# Substitutions in an antibody Fv against an archaeal NFYB/HAP3 subunit

The starting design is an antibody Fv modelled against a mostly helical surface of an NFYB/HAP3 family transcription factor subunit from Archaea. All structures here are computed, so every effect on binding is a prediction rather than a measurement.

Target: MAEIPIAAADRIIRNVTGLRVGVDAAAALVEVLEKKGSQLSIEAGKLSKHARRKTVKADDIKLAAERLGM

Starting design: VH: QVQLVQSGAEVKKTGSSVKVSCKASGYNFIYTFMHWVRQAPGQALEWMGHFIIVKSQTKYNDKFKGRVTLTVDRSMSTAYMELSSLRSEDTAMYYCKTEVKLGAYWGQGTMVTVSS VL: DIVMTQSPDSLAVSLGERATINCKSSQSLFDSGLGVNQLTWYQQKPGQPPKLLIYWASKRASGVPDRFSGSGSGTDFTLTISSLQAEDVAVYYCQNSEIFEETFGQGTKVEIK

This is the structural model for those sequences.
């Protein structure tokens, strides 16, 4: 299930590169970003649950990113 | 470059306490774990506990129940391990360890010798 | 707690021959969310702190020679040194590297026969 709009990924590519964005490039970026986002969120969820919280906080995401080399 | 530098060797009597420091540099100290691992002469590595820096949250190996206290000074990027009620069996090399970007980095070790 | 059991306790291997070290965990180390096995291998030479060799069961750490390889999944893992060199004489440890479970195997001493 795609949660990130393709148009948002298109804007990221254009803003960073200054190049035209191919028809499949933004969709490919969405797929990569959603996979990494899912991995980070699962790891951050473990950190939230270890602290006995039901809310994932920014520090959980940052800690997960460091742990996973992201 | 990730570096962990520990305090010097200690000689202690049974019943006293020891506090080992581990000064970190070369990485984002706040968003990491600091682990403490010990090794008695000729023996295996033994995990003692960890401190999750940003959360100020600890977990201890139950074997040490109540004798280990882990603390951190964020401003000095320094972690501390205190072991109380020392016994001769606590004679060991004590290491701090962290993980950064899927790498693992260890301090040089602090020898603690406990005698009566 | 997850128990990590290595075998053998010690191993003597001729120079240039293959050394094989096994590690078994009491519970699966496979993380389905990450798609990896959370198993780490360390090398420890006398008088030195441990050095990271392998993470996620099979990924070589930076600077580790390609004669070192890790394999296995779930509860059964293997460290292989394809052609033992003199500098590989050390004690090798496996570790459960799950985020809140940080237990070591008892170690395997590797010597030259």
């Amino acid at each position: 299930m795609a949660e990130i709009p393709i148009a948002a990924a298109d804007r990221i590519i254009r803003n960073v590169t200054g190049l035209r964005v191919g028809v499949d490039a933004a969709a490919a970026l969405v797929e990569v970003l959603e996979k990494k986002g899912s991995q980070l969120s699962i790891e951050a969820g473990k950190l939230s649950k270890h602290a006995r919280r039901k809310t994932v906080k920014a520090d959980d995401i940052k800690l997960a990113a460091e742990r996973l080399g992201m | 470059q990730v570096q962990l530098v520990q305090s010097g060797a200690e000689v202690k009597k049974t019943g006293s306490s020891v506090k080992v420091s581990c000064k970190a540099s070369g990485y984002n100290f706040i968003y990491t774990f600091m682990h403490w691992v010990r090794q008695a002469p000729g023996q295996a590595l033994e995990w003692m506990g960890h401190f999750i820096i940003v959360k100020s949250q600890t977990k201890y190996n139950d074997k040490f129940k109540g004798r280990v206290t882990l603390t951190v000074d964020r401003s000095m990027s320094t972690a501390y391990m205190e072991l109380s009620s020392l016994r001769s069996e606590d004679t060991a090399m004590y290491y701090c360890k962290t993980e950064v970007k899927l790498g693992a980095y260890w301090g040089q070790g602090t020898m603690v010798t406990v005698s009566s | 707690d997850i128990v990590m059991t290595q075998s053998p306790d010690s191993l003597a291997v001729s120079l240039g021959e293959r050394a094989t070290i096994n590690c078994k965990s009491s519970q699966s180390l496979f993380d389905s969310g990450l798609g990896v096995n959370q198993l780490t291998w360390y090398q420890q030479k006398p008088g030195q702190p441990p050095k990271l060799l392998i993470y996620w069961a099979s990924k070589r750490a930076s600077g580790v020679p390609d004669r070192f390889s890790g394999s296995g999944s779930g509860t059964d893992f293997t460290l292989t040194i394809s052609s033992l060199q003199a500098e590989d004489v050390a004690v090798y440890y496996c570790q459960n590297s799950e985020i809140f479970e940080e237990t070591f195997g008892q170690g395997t001493k590797v010597e030259i026969k």

Numbering runs sequentially along each chain. Binder residues are marked VH or VL, and unmarked residues belong to the target.

VH Phe33 rests on target Leu47, Leu63 and Arg67, and VH Leu102 on Leu68. VL Leu34 also meets Leu68, while VL Ile99 and VL Phe100 both touch Leu47. Salt bridges join VH Lys55 to Asp60, VH Lys101 to Glu66 and VL Asp31 to Lys46. VH Tyr31 hydrogen-bonds to Asp59, and VH Gln57 to His50.

Each mutant is compared with the parent sequence, meaning the best design up to that point.

## 1. VH F33T + VH L102Q

The mutant VH F33T + VH L102Q is a far poorer predicted binder. Small or polar side chains replace the ring on Leu47, Leu63 and Arg67 and the leucine on Leu68, and no reliable binding pose remains. Lost hydrophobic packing is a likely cause, though the two effects cannot be separated.

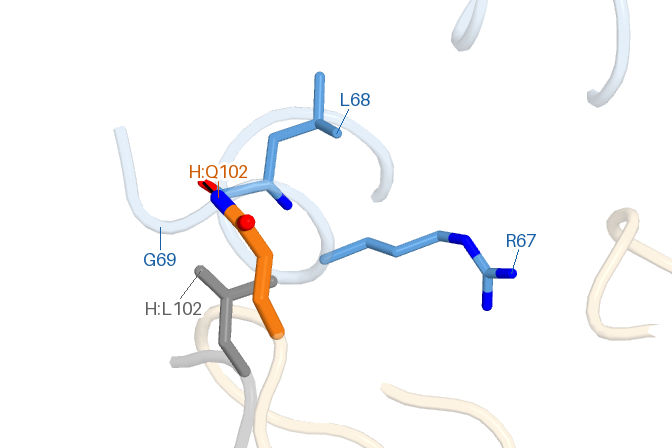
VH L102Q beside target Arg67, Leu68 and Gly69, with the old side chain gray, the new one orange and target residues blue. Only one of the repeated predictions is pictured each time, with dashes for its possible hydrogen bonds; the discussion ignores those that don't recur across predictions.

## 2. VL I99D

VL I99D is predicted to be neutral. This CDR-L3 position gives up its packing on Leu47 and Arg67 and only grazes His50. New polar contacts elsewhere, including a salt bridge from VH Glu99 to Arg67, may compensate. The parent sequence stays.

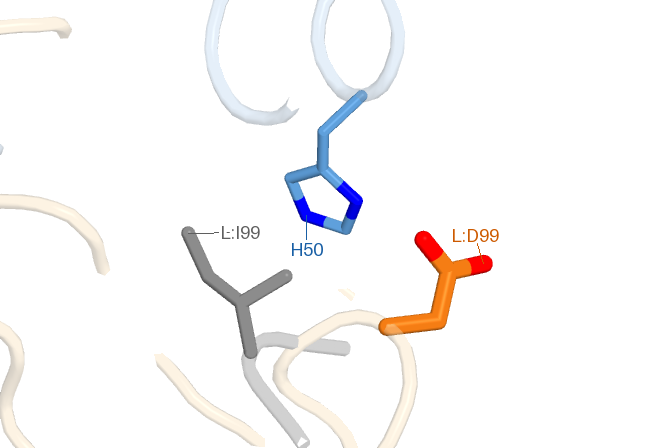
VL I99D near target His50, with the old binder laid onto the new pose.

## 3. VH L102E

With VH L102E, predicted affinity falls sharply. The complex can no longer be modelled with confidence. The original CDR-H3 leucine lies against Leu68, a nonpolar partner that presumably offers a carboxylate nothing in return for shedding its water.

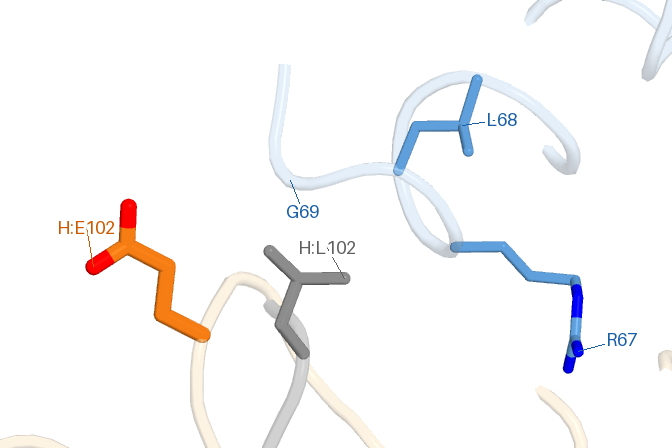
VH L102E with target Arg67, Leu68 and Gly69.

## 4. VH T32P

VH T32P is predicted to be deleterious. The threonine only brushes Leu63 and Glu66, yet the mutant has no dependable pose. Proline restricts the backbone and removes an amide hydrogen, so it may distort CDR-H1 between the contacting residues VH Tyr31 and VH Phe33.

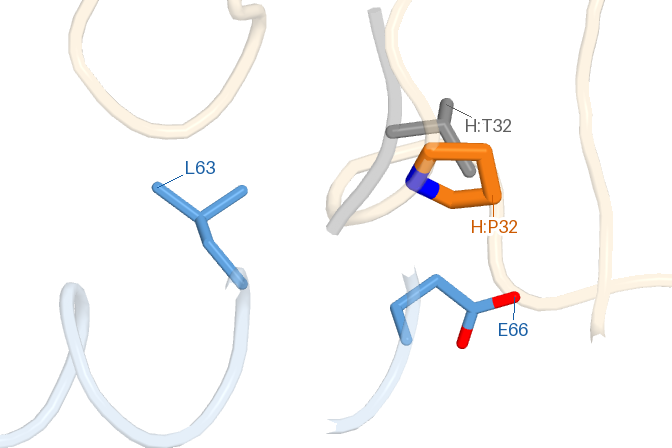
VH T32P with target Leu63 and Glu66.

## 5. VH E99T + VL V36I

Predicted affinity rises with VH E99T + VL V36I, which becomes the parent sequence. Neither position had a steady target contact, and now VH Thr99 merely grazes Glu66. Elsewhere, VL Leu34 gains packing on Ile42, VL Trp56 on Leu68 and VL Ile99 on Glu43, while VH Phe33 loses Leu63. The benefit seems indirect, perhaps through resettled loops, and cannot be assigned to either substitution.

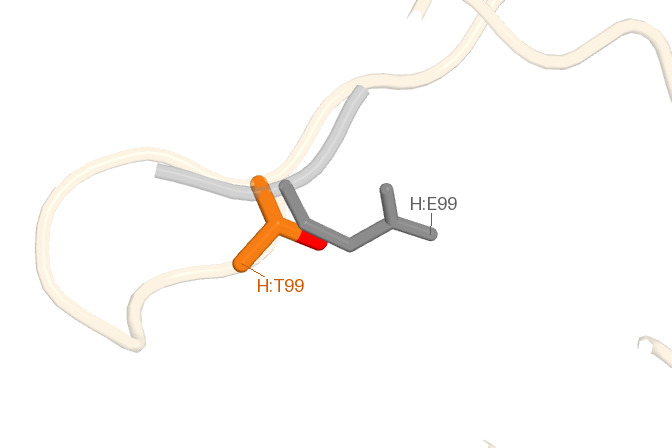
VH E99T, with no target residue close enough to be drawn.

## 6. VH L102Y

The VH L102Y mutant is expected to be a much weaker binder. Leucine sits against Leu68 and Gly69, whereas tyrosine leaves the pose uncertain. Tyrosine has ample nonpolar surface, so size and shape probably matter here as well as polarity.

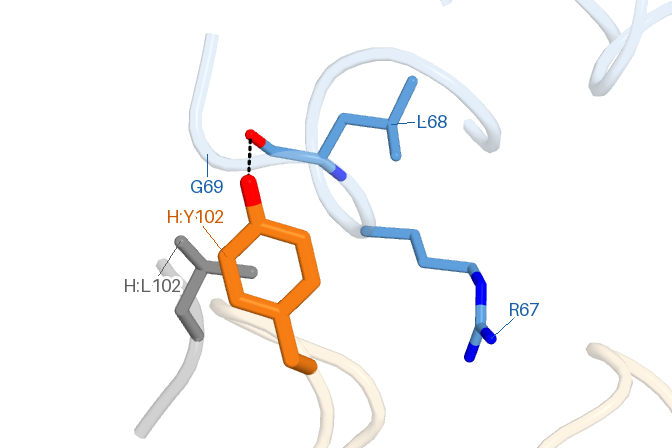
VH L102Y with target Arg67, Leu68 and Gly69.

## 7. VH V54L + VL Q38L

VH V54L + VL Q38L gives a poorer predicted binder. VH Leu54 keeps valine's contacts with Asp59 and Leu63. VL Gln38 lightly touches Glu43, Lys46 and Arg67, and its replacement grazes only Lys46. The clearer losses lie elsewhere: VH Tyr31 leaves Asp59, and the backbone of VL Ser97 loses its hydrogen bond to Arg67. Either substitution could be disturbing these contacts.

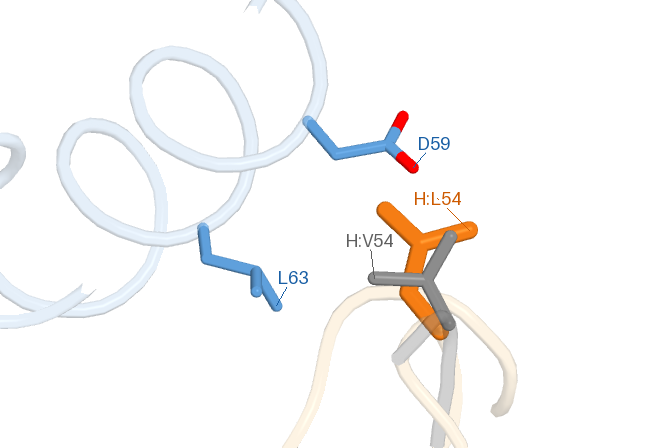
VH V54L with target Asp59 and Leu63.

## 8. VH L102N + VL I99L

Predicted affinity falls steeply for VH L102N + VL I99L. VL Leu99 retains Leu47 and Arg67 and trades Glu43 for Lys46. The shorter, polar VH Asn102 only skims Arg67, Leu68 and Gly69, giving up leucine's packing on the latter two. Earlier results at VH 102 make it the likelier cause.

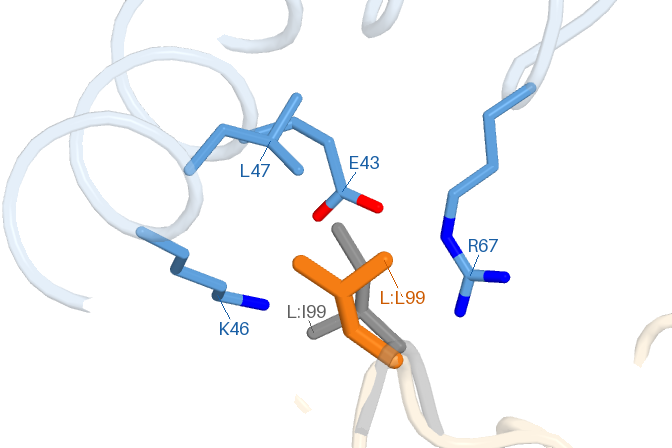
VL I99L with target Glu43, Lys46, Leu47 and Arg67.

## 9. VL D31L

VL D31L is predicted to be strongly deleterious. The CDR-L1 aspartate pairs with Lys46 while lying near the like-charged Glu43. Leucine removes both attraction and repulsion, and no trustworthy pose emerges. The salt bridge apparently outweighs the unfavorable neighbor.

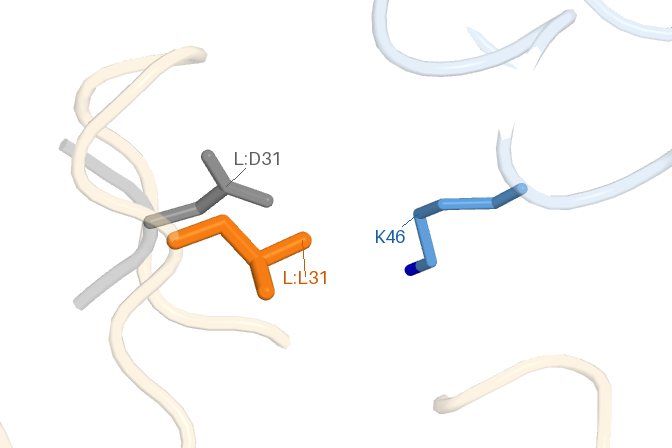
VL D31L with target Lys46.

## 10. VH Y31P + VL I99M

The mutant VH Y31P + VL I99M is expected to be a weaker binder. Proline loses tyrosine's hydrogen bond to Asp59 and its packing on Asp59 and Lys62, and scarcely reaches Leu63 and Glu66. Methionine keeps isoleucine's partners and adds Lys46. Hydrogen bonds from VH Lys55 to Leu47 and VL Ser97 to Arg67 also disappear. The contacts point to the proline, although it is not tested alone.

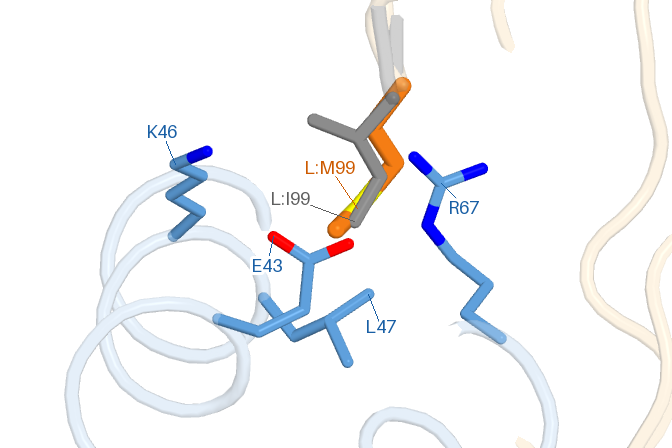
VL I99M with target Glu43, Lys46, Leu47 and Arg67.

## 11. VL I99L

On its own, VL I99L leaves predicted affinity about level and is not kept. Leucine again holds Leu47 and Arg67 and exchanges Glu43 for Lys46, while VL Phe100 loses its packing on Lys46 and Leu47. This mutant serves as a control for mutant 8, implicating VH L102N in that large drop.

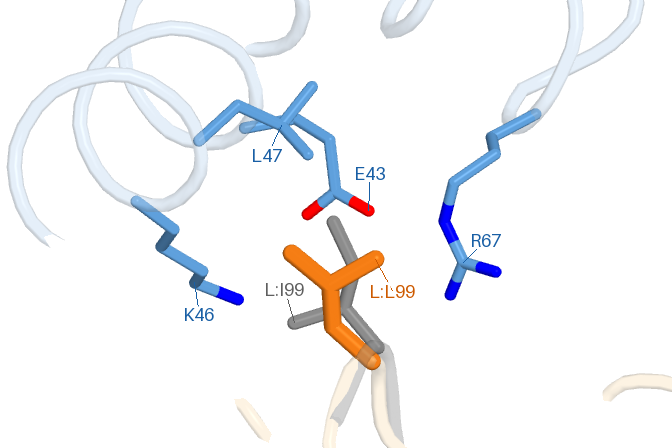
VL I99L among target Glu43, Lys46, Leu47 and Arg67.

## 12. VH V54H + VH V100H

Predicted affinity falls with VH V54H + VH V100H. VH His54 still lies on Asp59 and Leu63, and VH His100 hydrogen-bonds to Glu66, which valine hardly touched. However, the backbone hydrogen bonds from VH Lys101 to Glu66 and VL Ser97 to Arg67 are lost. A new bond need not be a net gain when existing ones break.

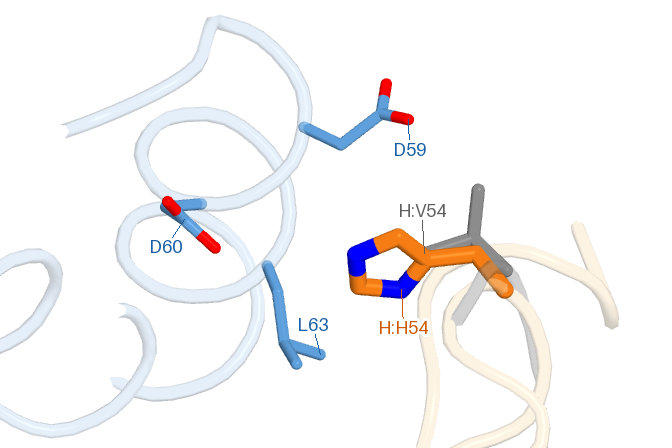
VH V54H with target Asp59, Asp60 and Leu63.

## 13. VH Q57L

VH Q57L is predicted to be neutral, and the parent sequence is unchanged. Glutamine and leucine both rest on Ala51, suggesting that the amide is dispensable here. VH Lys55 loses its hydrogen bond to the Leu47 backbone without evident net cost.

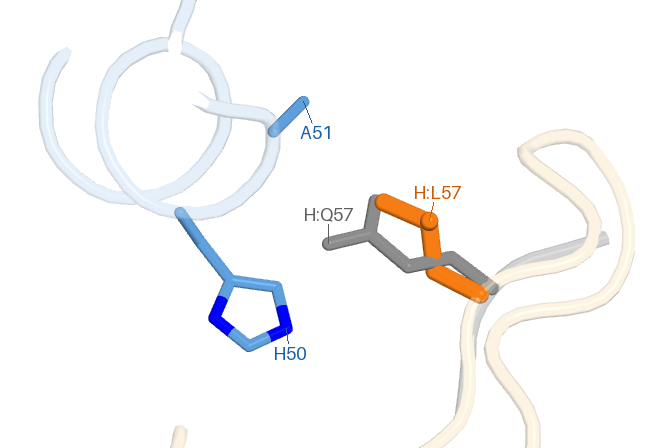
VH Q57L with target His50 and Ala51.

## 14. VH V54F + VL D31Q

VH V54F + VL D31Q yields a much poorer predicted binder. VL Gln31 touches Ile42 and lacks aspartate's salt bridge to Lys46. VH Phe54 keeps Asp59 and Leu63, but adjacent VH Lys55 loses its Asp60 salt bridge, and both it and VH Ile52 leave Leu63. The missing charge, as in mutant 9, and crowding by the ring may both contribute. New contacts from VH Asn28 to Glu66 do not make up the loss.

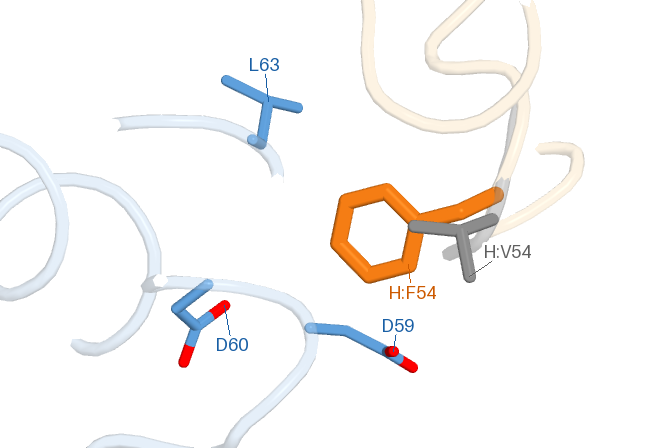
VH V54F with target Asp59, Asp60 and Leu63.

## 15. VL W56H + VL F100H

Together, VL W56H + VL F100H are predicted to be deleterious. VL His56 loses tryptophan's contact with Leu68. VL His100 only grazes target His50, where phenylalanine covered Lys46, Leu47 and His50. Smaller, more polar rings probably cover the target's leucines less well, though each one's share is unknown.

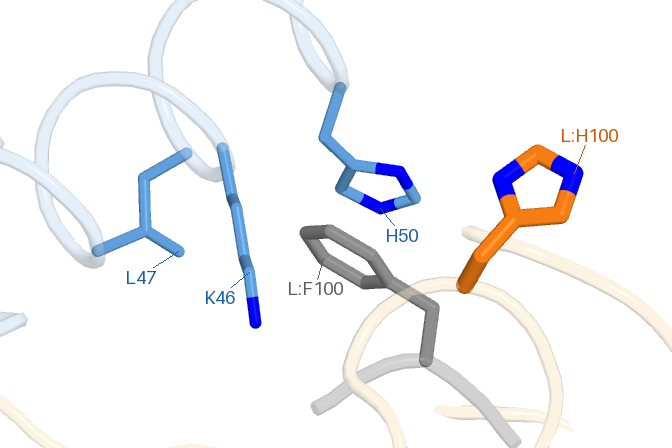
VL F100H with target Lys46, Leu47 and His50.

## 16. VH K55Y

The VH K55Y mutant is expected to be a stronger binder and becomes the parent sequence. Lysine pairs with Asp60, hydrogen-bonds to the Leu47 backbone and touches Leu63, but sits near the positive Arg53. Tyrosine hydrogen-bonds to Asp60 and spreads its ring over Leu47, Ala51 and Leu63. Broader packing and relief of charge repulsion plausibly outweigh the lost salt bridge. Nearby, VH Tyr31 and VH Phe33 take over contact with Leu63 from VH Ile52 and VH Val54.

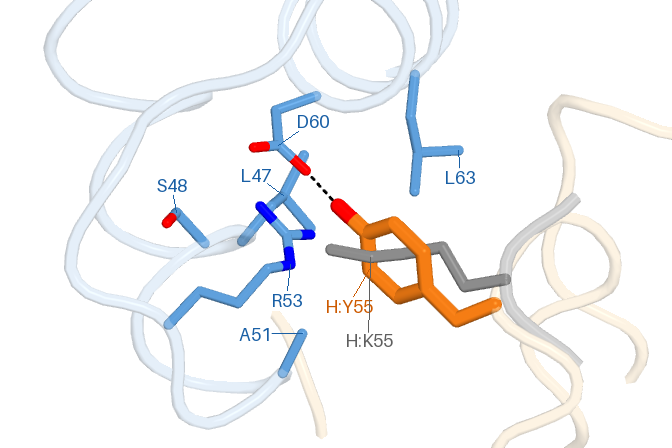
VH K55Y with target Leu47, Ser48, Ala51, Arg53, Asp60 and Leu63.

## 17. VH F33I + VL E98G

Predicted affinity is essentially unchanged by VH F33I + VL E98G, and neither is carried forward. VH Ile33 keeps Arg67 but loses Leu47 and Leu63, while VL Gly98 gives up a faint contact with Arg67. The ring at VH 33 seems dispensable in this setting, perhaps because VH Tyr55 covers the same leucines.

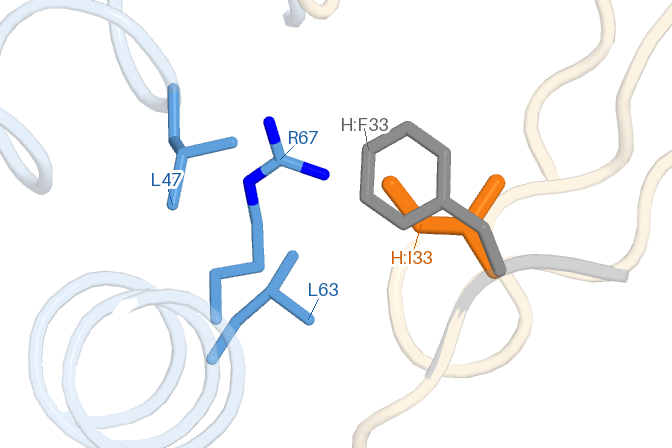
VH F33I with target Leu47, Leu63 and Arg67.

## 18. VL F30L + VL I99D

The mutant VL F30L + VL I99D is a better predicted binder, and both substitutions are kept. VL 30 has no steady target contact before or after. VL Asp99 abandons isoleucine's packing on Lys46, Leu47 and Arg67 and just brushes His50, while VL Phe100 gains Arg67. These contacts do not readily explain the gain. VL I99D alone was neutral in an earlier parent sequence, so VL F30L, the changed background or their combination could be responsible.

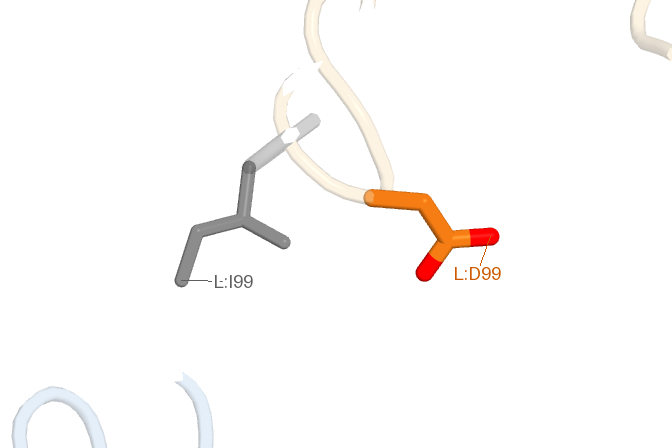
VL I99D, with the old binder laid onto the new pose and no target residue close enough to be drawn.

## What this target wants from a binder

Mutant 18 is the best design overall, carrying VH K55Y + VH E99T + VL F30L + VL V36I + VL I99D. It is a far better predicted binder than the starting design, and its interface is modelled with confidence.

Final design: VH: QVQLVQSGAEVKKTGSSVKVSCKASGYNFIYTFMHWVRQAPGQALEWMGHFIIVYSQTKYNDKFKGRVTLTVDRSMSTAYMELSSLRSEDTAMYYCKTTVKLGAYWGQGTMVTVSS VL: DIVMTQSPDSLAVSLGERATINCKSSQSLLDSGLGINQLTWYQQKPGQPPKLLIYWASKRASGVPDRFSGSGSGTDFTLTISSLQAEDVAVYYCQNSEDFEETFGQGTKVEIK

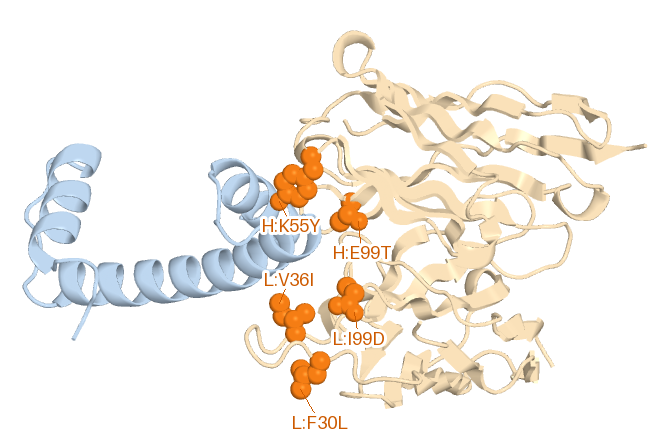
The whole final complex, with the target pale blue, the binder pale orange and side chains that differ from the start as orange spheres.

The predictions favor nonpolar cover for target Leu47, Leu63 and Leu68. At VH 102 they favor leucine against Leu68 and Gly69, since every mutant with a polar, charged or aromatic replacement fares much worse. At VH 55 they prefer tyrosine, which combines packing with a hydrogen bond to Asp60 and puts no positive charge beside Arg53. The large aromatics VL Trp56 and VL Phe100 are favored over a pair of histidines.

Around this patch, the predictions favor partners for the target's charges, most clearly aspartate at VL 31 for Lys46. VH Tyr31 on Asp59 and VH Lys101 on Glu66 persist in the final model, although neither is tested alone. VL 99 and VH 57 tolerate change, and positions with little direct contact deserve attention, since both beneficial pairs include them.

The changes to avoid, by these predictions, are replacing VH Leu102, removing the charge at VL 31 and placing proline at VH 31 or 32. Enlarging VH Val54 also looks unpromising, though that evidence comes only from paired substitutions.